The binder, a 66-residue miniprotein, covers an exposed strand edge, the hydrophobic surfaces on either side of it, and part of the C-terminal tail of its target, a phenylalanyl tRNA synthetase beta chain core domain-containing protein from a Candidatus Bathyarchaeota archaeon. All structures and outcomes here are computed predictions, untested by experiment.

Target sequence: MHLACVSSHSTANFTEIKSVIEALLANLGLSHWKIKPTKNPSFIDGRTAVIQVQKKNIGVLGEIHPEVLNNFELENPVCGFEINLEMLLPKTGKA

Starting binder: MILLAAAAKAGSGSLLDRLLRRIAKERRDVREARVEFDLHGRRITITFRMEGDRIVVNVRIRPLHH

Computed backbone of the complex, before any changes:
Amino acid sequence: MHLACVSSHSTANFTEIKSVIEALLANLGLSHWKIKPTKNPSFIDGRTAVIQVQKKNIGVLGEIHPEVLNNFELENPVCGFEINLEMLLPKTGKA
Amino acid sequence: MILLAAAAKAGSGSLLDRLLRRIAKERRDVREARVEFDLHGRRITITFRMEGDRIVVNVRIRPLHH
Repeated sequence: MHLACVSSHSTANFTEIKSVIEALLANLGLSHWKIKPTKNPSFIDGRTAVIQVQKKNIGVLGEIHPEVLNNFELENPVCGFEINLEMLLPKTGKA
Repeated sequence: MILLAAAAKAGSGSLLDRLLRRIAKERRDVREARVEFDLHGRRITITFRMEGDRIVVNVRIRPLHH
């Protein structure tokens, strides 16, 4: 189970989507995560990161590279994240 | 502004879920996205909402009863 979120508008950027993922993690009750820079040709270099919780990579976030936007025939900036939800939620309810 | 979210099973076509289904076929203005799914015996609802110049996130988790 993965969760994807995208924001598309004229000023969509890395900072916006980073704020969103951090708020999500906090709302899930987590207090320690790392946003680590990475490279991915589908994202803008320097605006791409992996999300790490408890030393596990749970997902990725970034701004979409303009060449990808062109391939999809999109004109506005796009930023987004995708995370593995199964790694973030306890398997057992409190019983 | 277009704000979209989706929950999907692993391996379902990524690159942010094919740029979230090609940005949901270009809606004019979508300032709220809500996803709901069941995971590990719980029902989770996540809401993303543009408020001013920020996106606010709310999460609700409740146990499933049969």

The binder's first strand pairs with the target's strand around Ala4 and Val6. Its helix lies on one side, near target Phe72 and Leu74, and its remaining strands cover the other, from target Val20 to Leu89. Each variant changes the baseline, the best binder so far, and only an improvement is carried forward.

## Variant 1: L15I and R42S

Introduced into the starting binder, L15I and R42S produce no net change in predicted binding. Binder position 15 trades target Phe72 for Ser42 and Val68. The binder's new serine loses the arginine's hydrogen bond to the backbone of target Pro90, suggesting that this bond is dispensable.

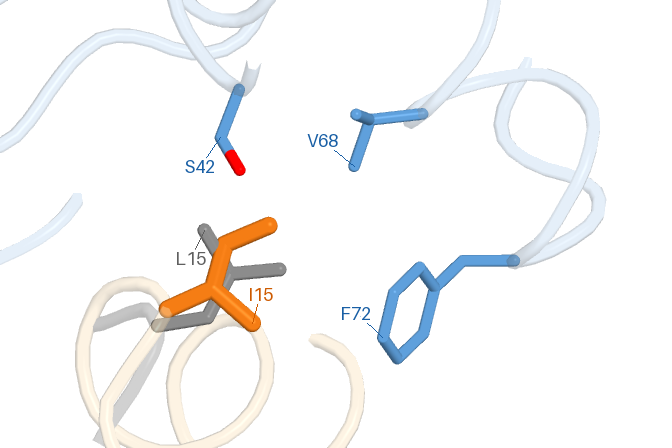
L15I, with the old side chain gray, the new one orange, and target Ser42, Val68 and Phe72 blue. Here and below, any dashes link polar atoms that lie close in one sampled model; the text goes by what most predictions agree on, which may be fewer bonds.

## Variant 2: I44L and F48L

For I44L and F48L, predicted binding is steady. Binder position 44 still rests on target Leu89. The smaller Leu48 keeps target Cys5 but gives up Val20 and Phe81, at no evident cost in this pairing.

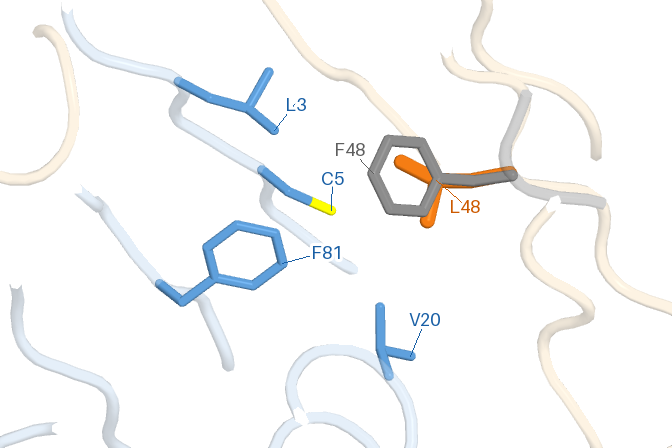
F48L beside target Leu3, Cys5, Val20 and Phe81.

## Variant 3: H40N and R42W

In the H40N and R42W variant, predicted binding is stronger than in the baseline. Binder Asn40 keeps a hydrogen bond to the backbone of target Leu89 and adds a main-chain bond to Thr92. Binder Trp42 lies against that threonine, replacing the arginine's bond to target Pro90. The pair may hold the tail better, though this variant cannot divide the credit. Both changes are kept.

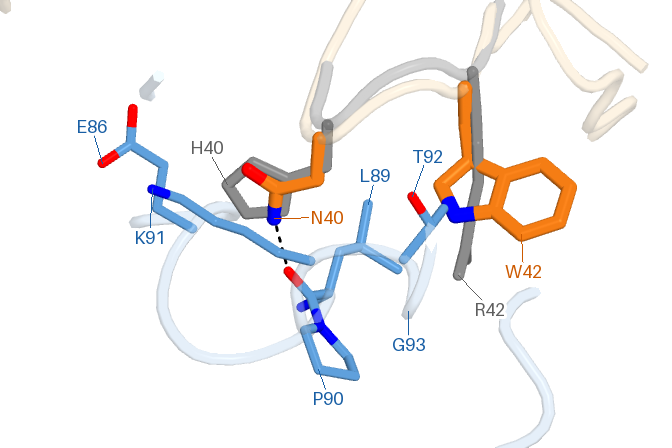
H40N and R42W with target Glu86 and Leu89 through Gly93.

## Variant 4: L39A and I61Q

Predicted binding under L39A and I61Q is preserved. Binder Leu39 touches target Met1, Leu85, Glu86 and Leu89, whereas alanine only grazes the last. Binder position 61 moves from a faint contact with target Leu28 onto Pro90, which may offset the loss.

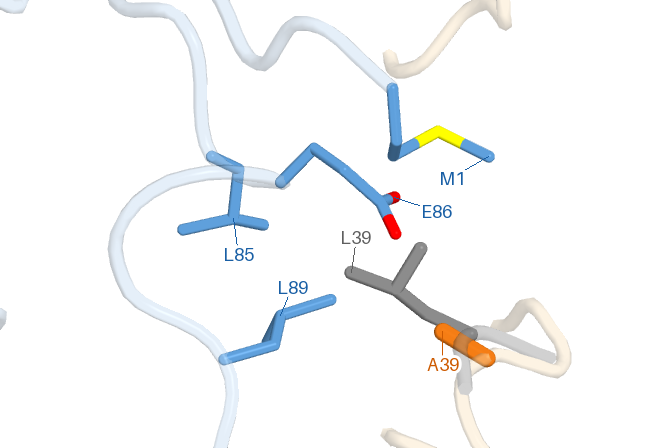
L39A beside target Met1, Leu85, Glu86 and Leu89.

## Variant 5: I2T

With I2T in place, the binder is predicted to outperform the baseline. Position 2 leaves target Cys5 for His9, and the strand pairing slides: binder Leu3 now bonds to target Ser8, and binder Ala5 takes over target Val6. Threonine needs burial less than isoleucine does, which may favor this register. I2T joins the baseline.

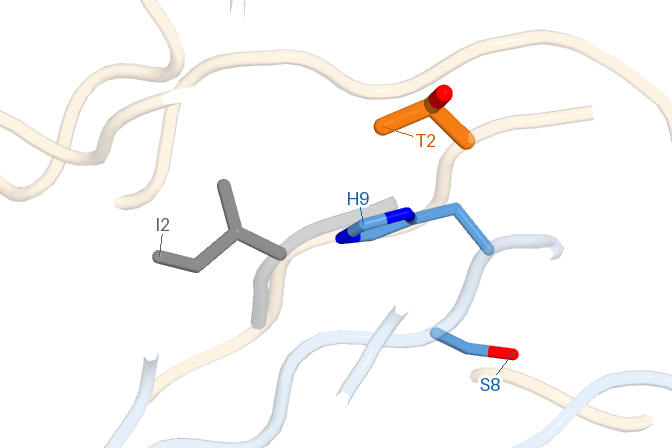
I2T near target Ser8 and His9, with the old binder laid onto the new pose.

## Variant 6: D38N and I55E

Introduced into the baseline, D38N and I55E produce a large loss in predicted binding. Binder position 38 only brushes target Met1 either way. Glu55 keeps the isoleucine's place against target Glu16 and Val20, bringing two negative charges together, the likeliest cause. Binder Leu15 also loses its contacts with target His2, Leu3 and Ala4.

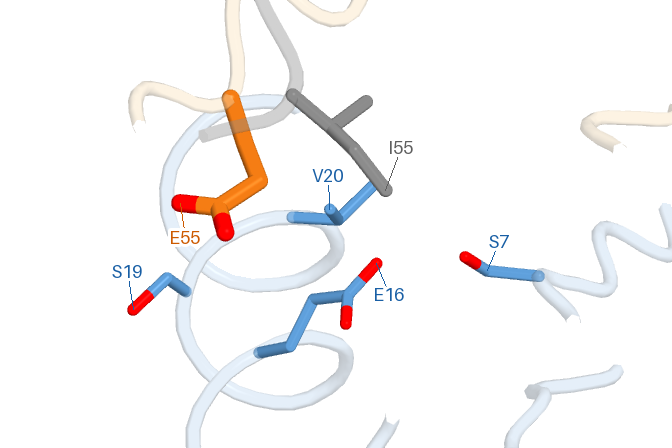
I55E among target Ser7, Glu16, Ser19 and Val20.

## Variant 7: I46F and I61V

For I46F and I61V, modelled binding is about level. Binder Phe46 retains target Leu3 and Leu24 and reaches Leu85, while Val61 drops the isoleucine's contact with target Ala95. There seems to be room for a ring at 46, but the pair brings no advantage.

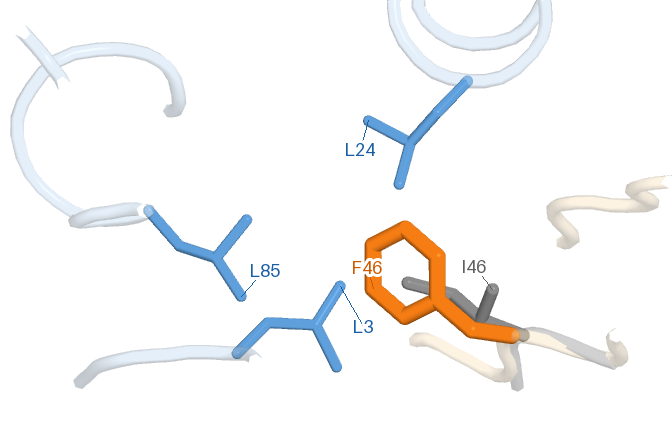
I46F beside target Leu3, Leu24 and Leu85.

## Variant 8: D17S and L39Y

In the D17S and L39Y variant, the association is predicted to be stronger. Binder Tyr39 keeps the leucine's contact with target Leu89 and adds Glu86, a mixed surface that plausibly suits a ring with a polar tip. Binder Ser17 largely withdraws from target Phe72, removing a charge from beside that ring. Either could help, and both are carried forward.

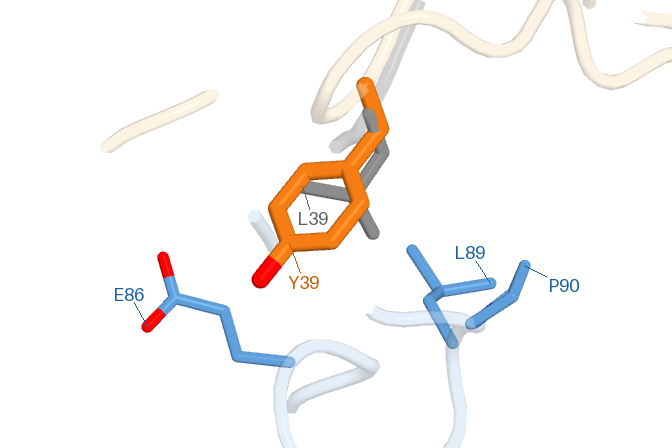
L39Y beside target Glu86, Leu89 and Pro90.

## Variant 9: W42R

Predicted binding under W42R is severely impaired. In this baseline, binder Trp42 contacts target Pro90 and Thr92 through Ala95, whereas arginine only skims Pro90 and Thr92. This single change isolates the tryptophan, whose broad ring probably gives the tail a platform. The binder's helix also shifts, its Leu15 leaving the target's first strand for Phe72.

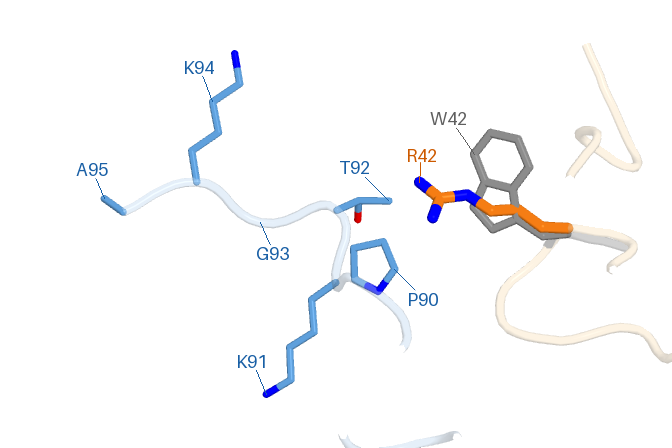
W42R with target Pro90 through Ala95.

## Variant 10: L3F

With L3F in place, the binder is predicted to underperform the baseline. Either residue makes the same main-chain hydrogen bond to target Ser8, so local contacts do not explain the result. Farther away, binder Ile23 loses target Val78 and binder Ala24 loses target Leu74, hinting at an indirect effect.

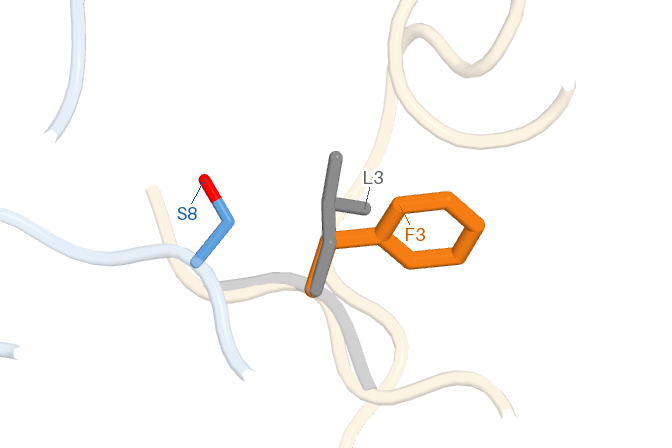
L3F beside target Ser8.

## Variant 11: L16Q and L19V

Introduced together, L16Q and L19V produce a loss in predicted binding. Binder Leu16 sits against target Phe43, Phe81 and Glu82, and glutamine exchanges these for a hydrogen bond to target Ser42. Binder Val19 keeps target Ala4 and Val6 but loses Cys5. One polar bond seems a poor replacement for this packing.

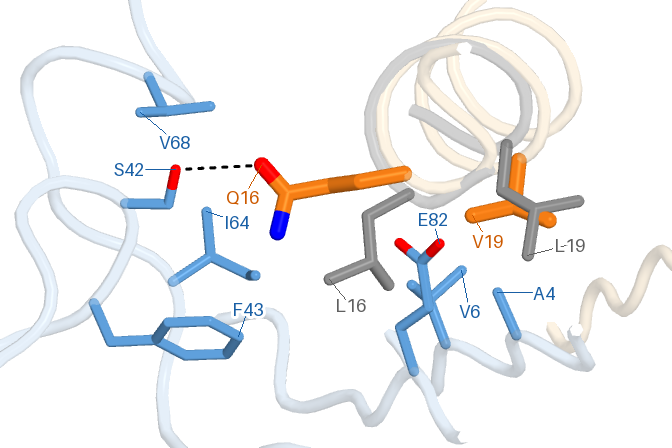
L16Q and L19V with target residues including Ala4, Val6, Ser42, Phe43 and Glu82.

## Variant 12: Y39L and W42R

For Y39L and W42R, computed binding is much lower. Binder Leu39 retains target Glu86 and Leu89 and adds Leu85. Binder Arg42 bonds to the backbone of target Pro90 but lacks the tryptophan's spread along the tail. Since W42R alone is also very costly, it probably accounts for this loss.

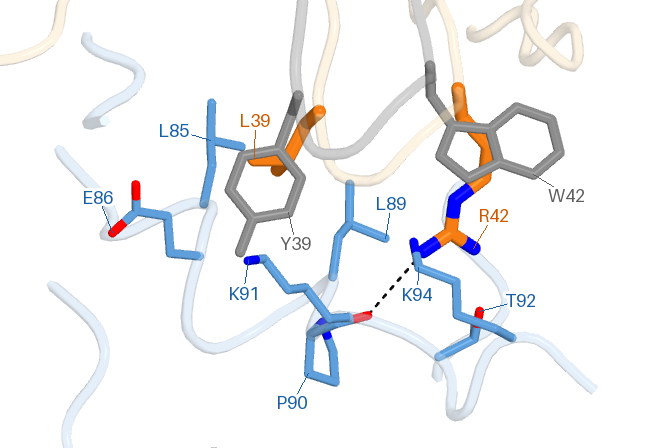
W42R and Y39L with target residues including Leu85, Glu86, Leu89, Pro90 and Thr92.

## Variant 13: L16V and L20F

In the L16V and L20F variant, predicted binding is weaker than in the baseline. Binder Phe20 adds target Val6, Ile64 and Val68 to the leucine's Phe72 and Leu74. Binder Val16, however, loses target Phe43 and scarcely reaches Phe81 and Glu82. As in variant 11, losing binder Leu16 is a plausible cause, though neither variant isolates it.

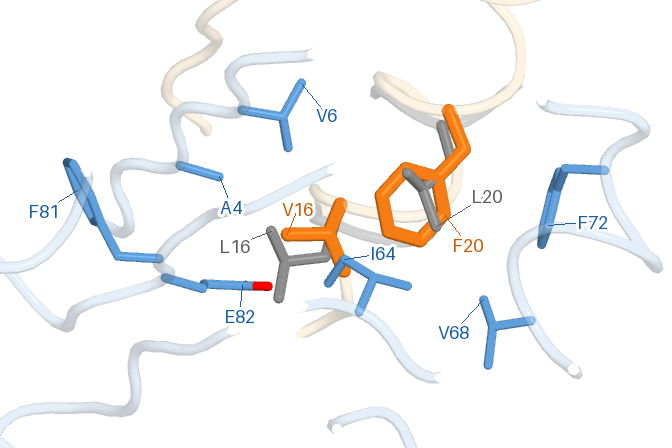
L20F and L16V with target residues including Val6, Ile64, Val68, Phe72, Phe81 and Glu82.

## Variant 14: A24L and M50Q

Modelled binding under A24L and M50Q is greatly impaired. Binder Ala24 touches target Leu74, but leucine finds no stable partner, perhaps because it is too bulky there. Binder Gln50 loses the methionine's light contacts with target Ser7, His9 and Glu16. The helix contacts rearrange too, and either change could be responsible.

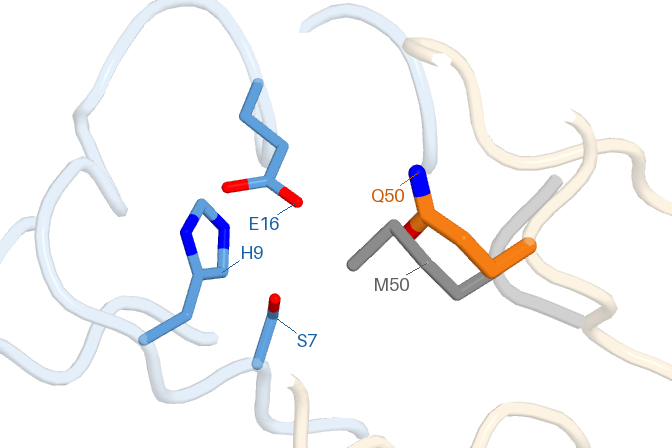
M50Q near target Ser7, His9 and Glu16.

## Variant 15: A5R and R21Y

With A5R and R21Y in place, the binder is predicted to fall far below the baseline. Binder Arg5 preserves the main-chain bond to target Val6, while Tyr21 loses the arginine's contact with target Phe72. Binder Leu15 and Leu19 move onto that phenylalanine, so one or both changes may unseat the helix.

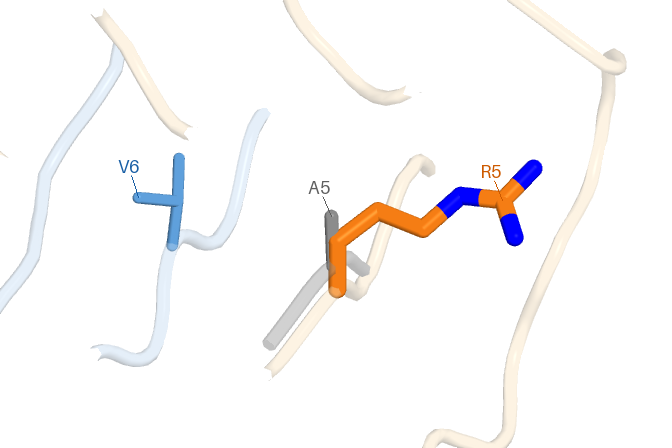
A5R beside target Val6.

## Variant 16: W42Q

Introduced into the baseline, W42Q produces a large loss in predicted binding. Glutamine holds none of the tryptophan's contacts with the target's tail, and binder Leu15 again leaves the target's first strand. Since neutral glutamine fails as arginine does, the missing ring is a likelier explanation than charge.

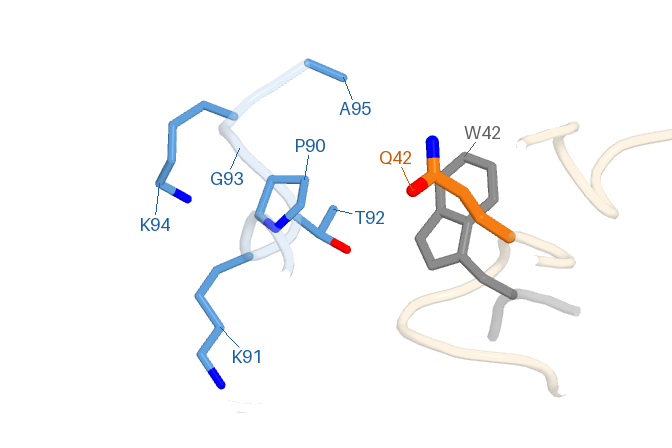
W42Q with target Pro90 through Ala95.

## Variant 17: W42R and I61R

For W42R and I61R, expected binding is far lower. Binder Trp42 and Ile61 both rest on target Pro90, and neither arginine does: Arg42 grazes target Ala95, and Arg61 brushes target Asn27 and Leu28. Losing the tryptophan could explain this alone, leaving the effect of I61R uncertain.

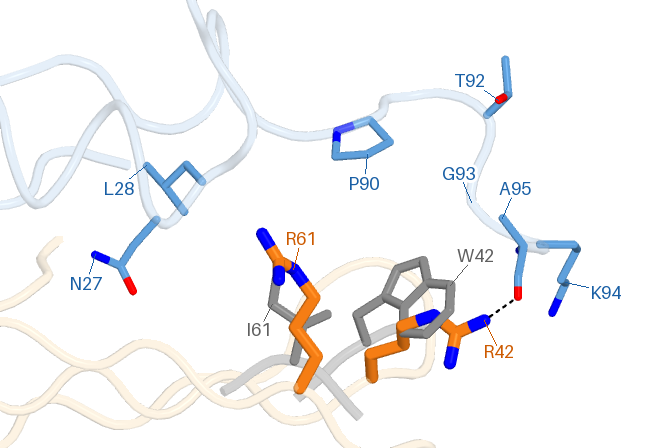
W42R and I61R with target Asn27, Leu28, Pro90 and Thr92 through Ala95.

## Variant 18: F48L and I55H

In the F48L and I55H variant, predicted binding is much weaker. Binder Leu48 loses target Phe81 and hardly reaches Cys5 and Val20. Binder His55 keeps the isoleucine's neighbors and adds a hydrogen bond to target Glu16, but puts a polar ring against target Val20. F48L is tolerated in variant 2, which points toward I55H, although the baseline and partner change differ there.

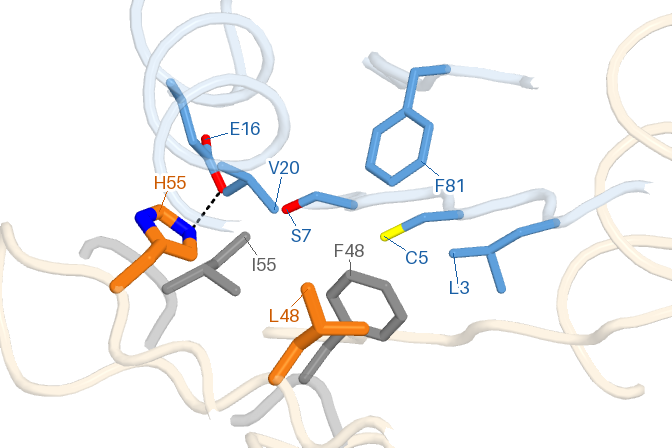
I55H and F48L with target Leu3, Cys5, Ser7, Glu16, Val20 and Phe81.

## Variant 19: L19Y and P63V

Predicted binding under L19Y and P63V is sharply impaired. Binder Leu19 lies on target Ala4, Cys5 and Val6, whereas tyrosine makes no lasting contact, probably being too large for the space. Binder position 63 has no stable target contact with either residue, making L19Y the likelier cause.

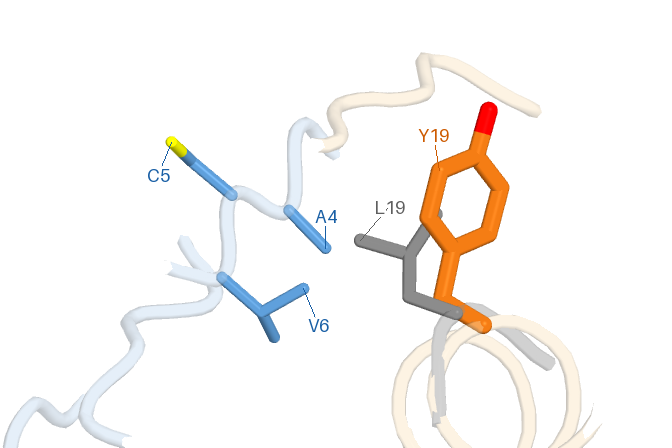
L19Y near target Ala4, Cys5 and Val6.

## What this target wants

The best design is variant 8, which carries I2T, D17S, L39Y, H40N and R42W. It is predicted to bind far better than the starting binder, and its interface is modelled with confidence.

Final binder: MTLLAAAAKAGSGSLLSRLLRRIAKERRDVREARVEFDYNGWRITITFRMEGDRIVVNVRIRPLHH

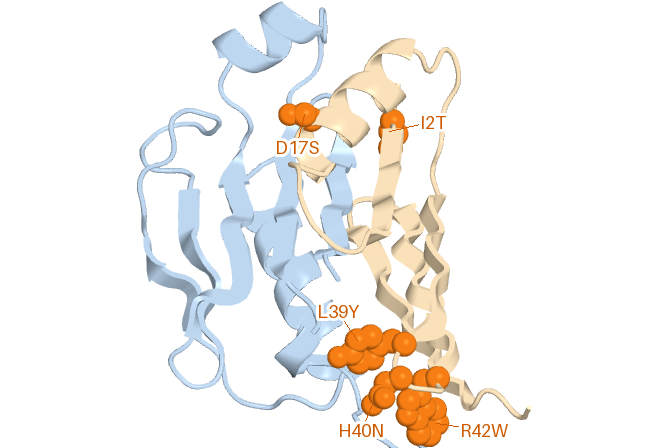
The final complex, with the target pale blue, the binder pale orange, and side chains that differ from the start as orange spheres.

The predictions favor a binder that extends the target's sheet, with binder positions 3, 5, 7 and 9 making main-chain bonds to target Ser8, Val6, Ala4 and His2. Threonine at binder position 2 appears to encourage this register.

At the target's tail, the clearest preference is for binder Trp42, since arginine or glutamine alone causes a large predicted loss. Binder Tyr39 and Asn40 contact the same region, though each arrives with a second change.

Along the binder's helix, the predictions favor leucines at 16 and 19, against target Phe81 and Val6 respectively, and perhaps a small residue at 24. Most large losses also pull binder Leu15 off the target's first strand. On the opposite face, binder Phe37, Ile46, Phe48, Ile55 and Val57 form a hydrophobic cover, with some latitude in size at 46 and possibly 48.

Paired changes argue against acidic or polar residues at binder position 55, shorter or polar ones at 16, and a bulky ring at 19, while a single change disfavors phenylalanine at 3. Across these variants, a new hydrogen bond does not appear to compensate for losing a well-fitted hydrophobic side chain.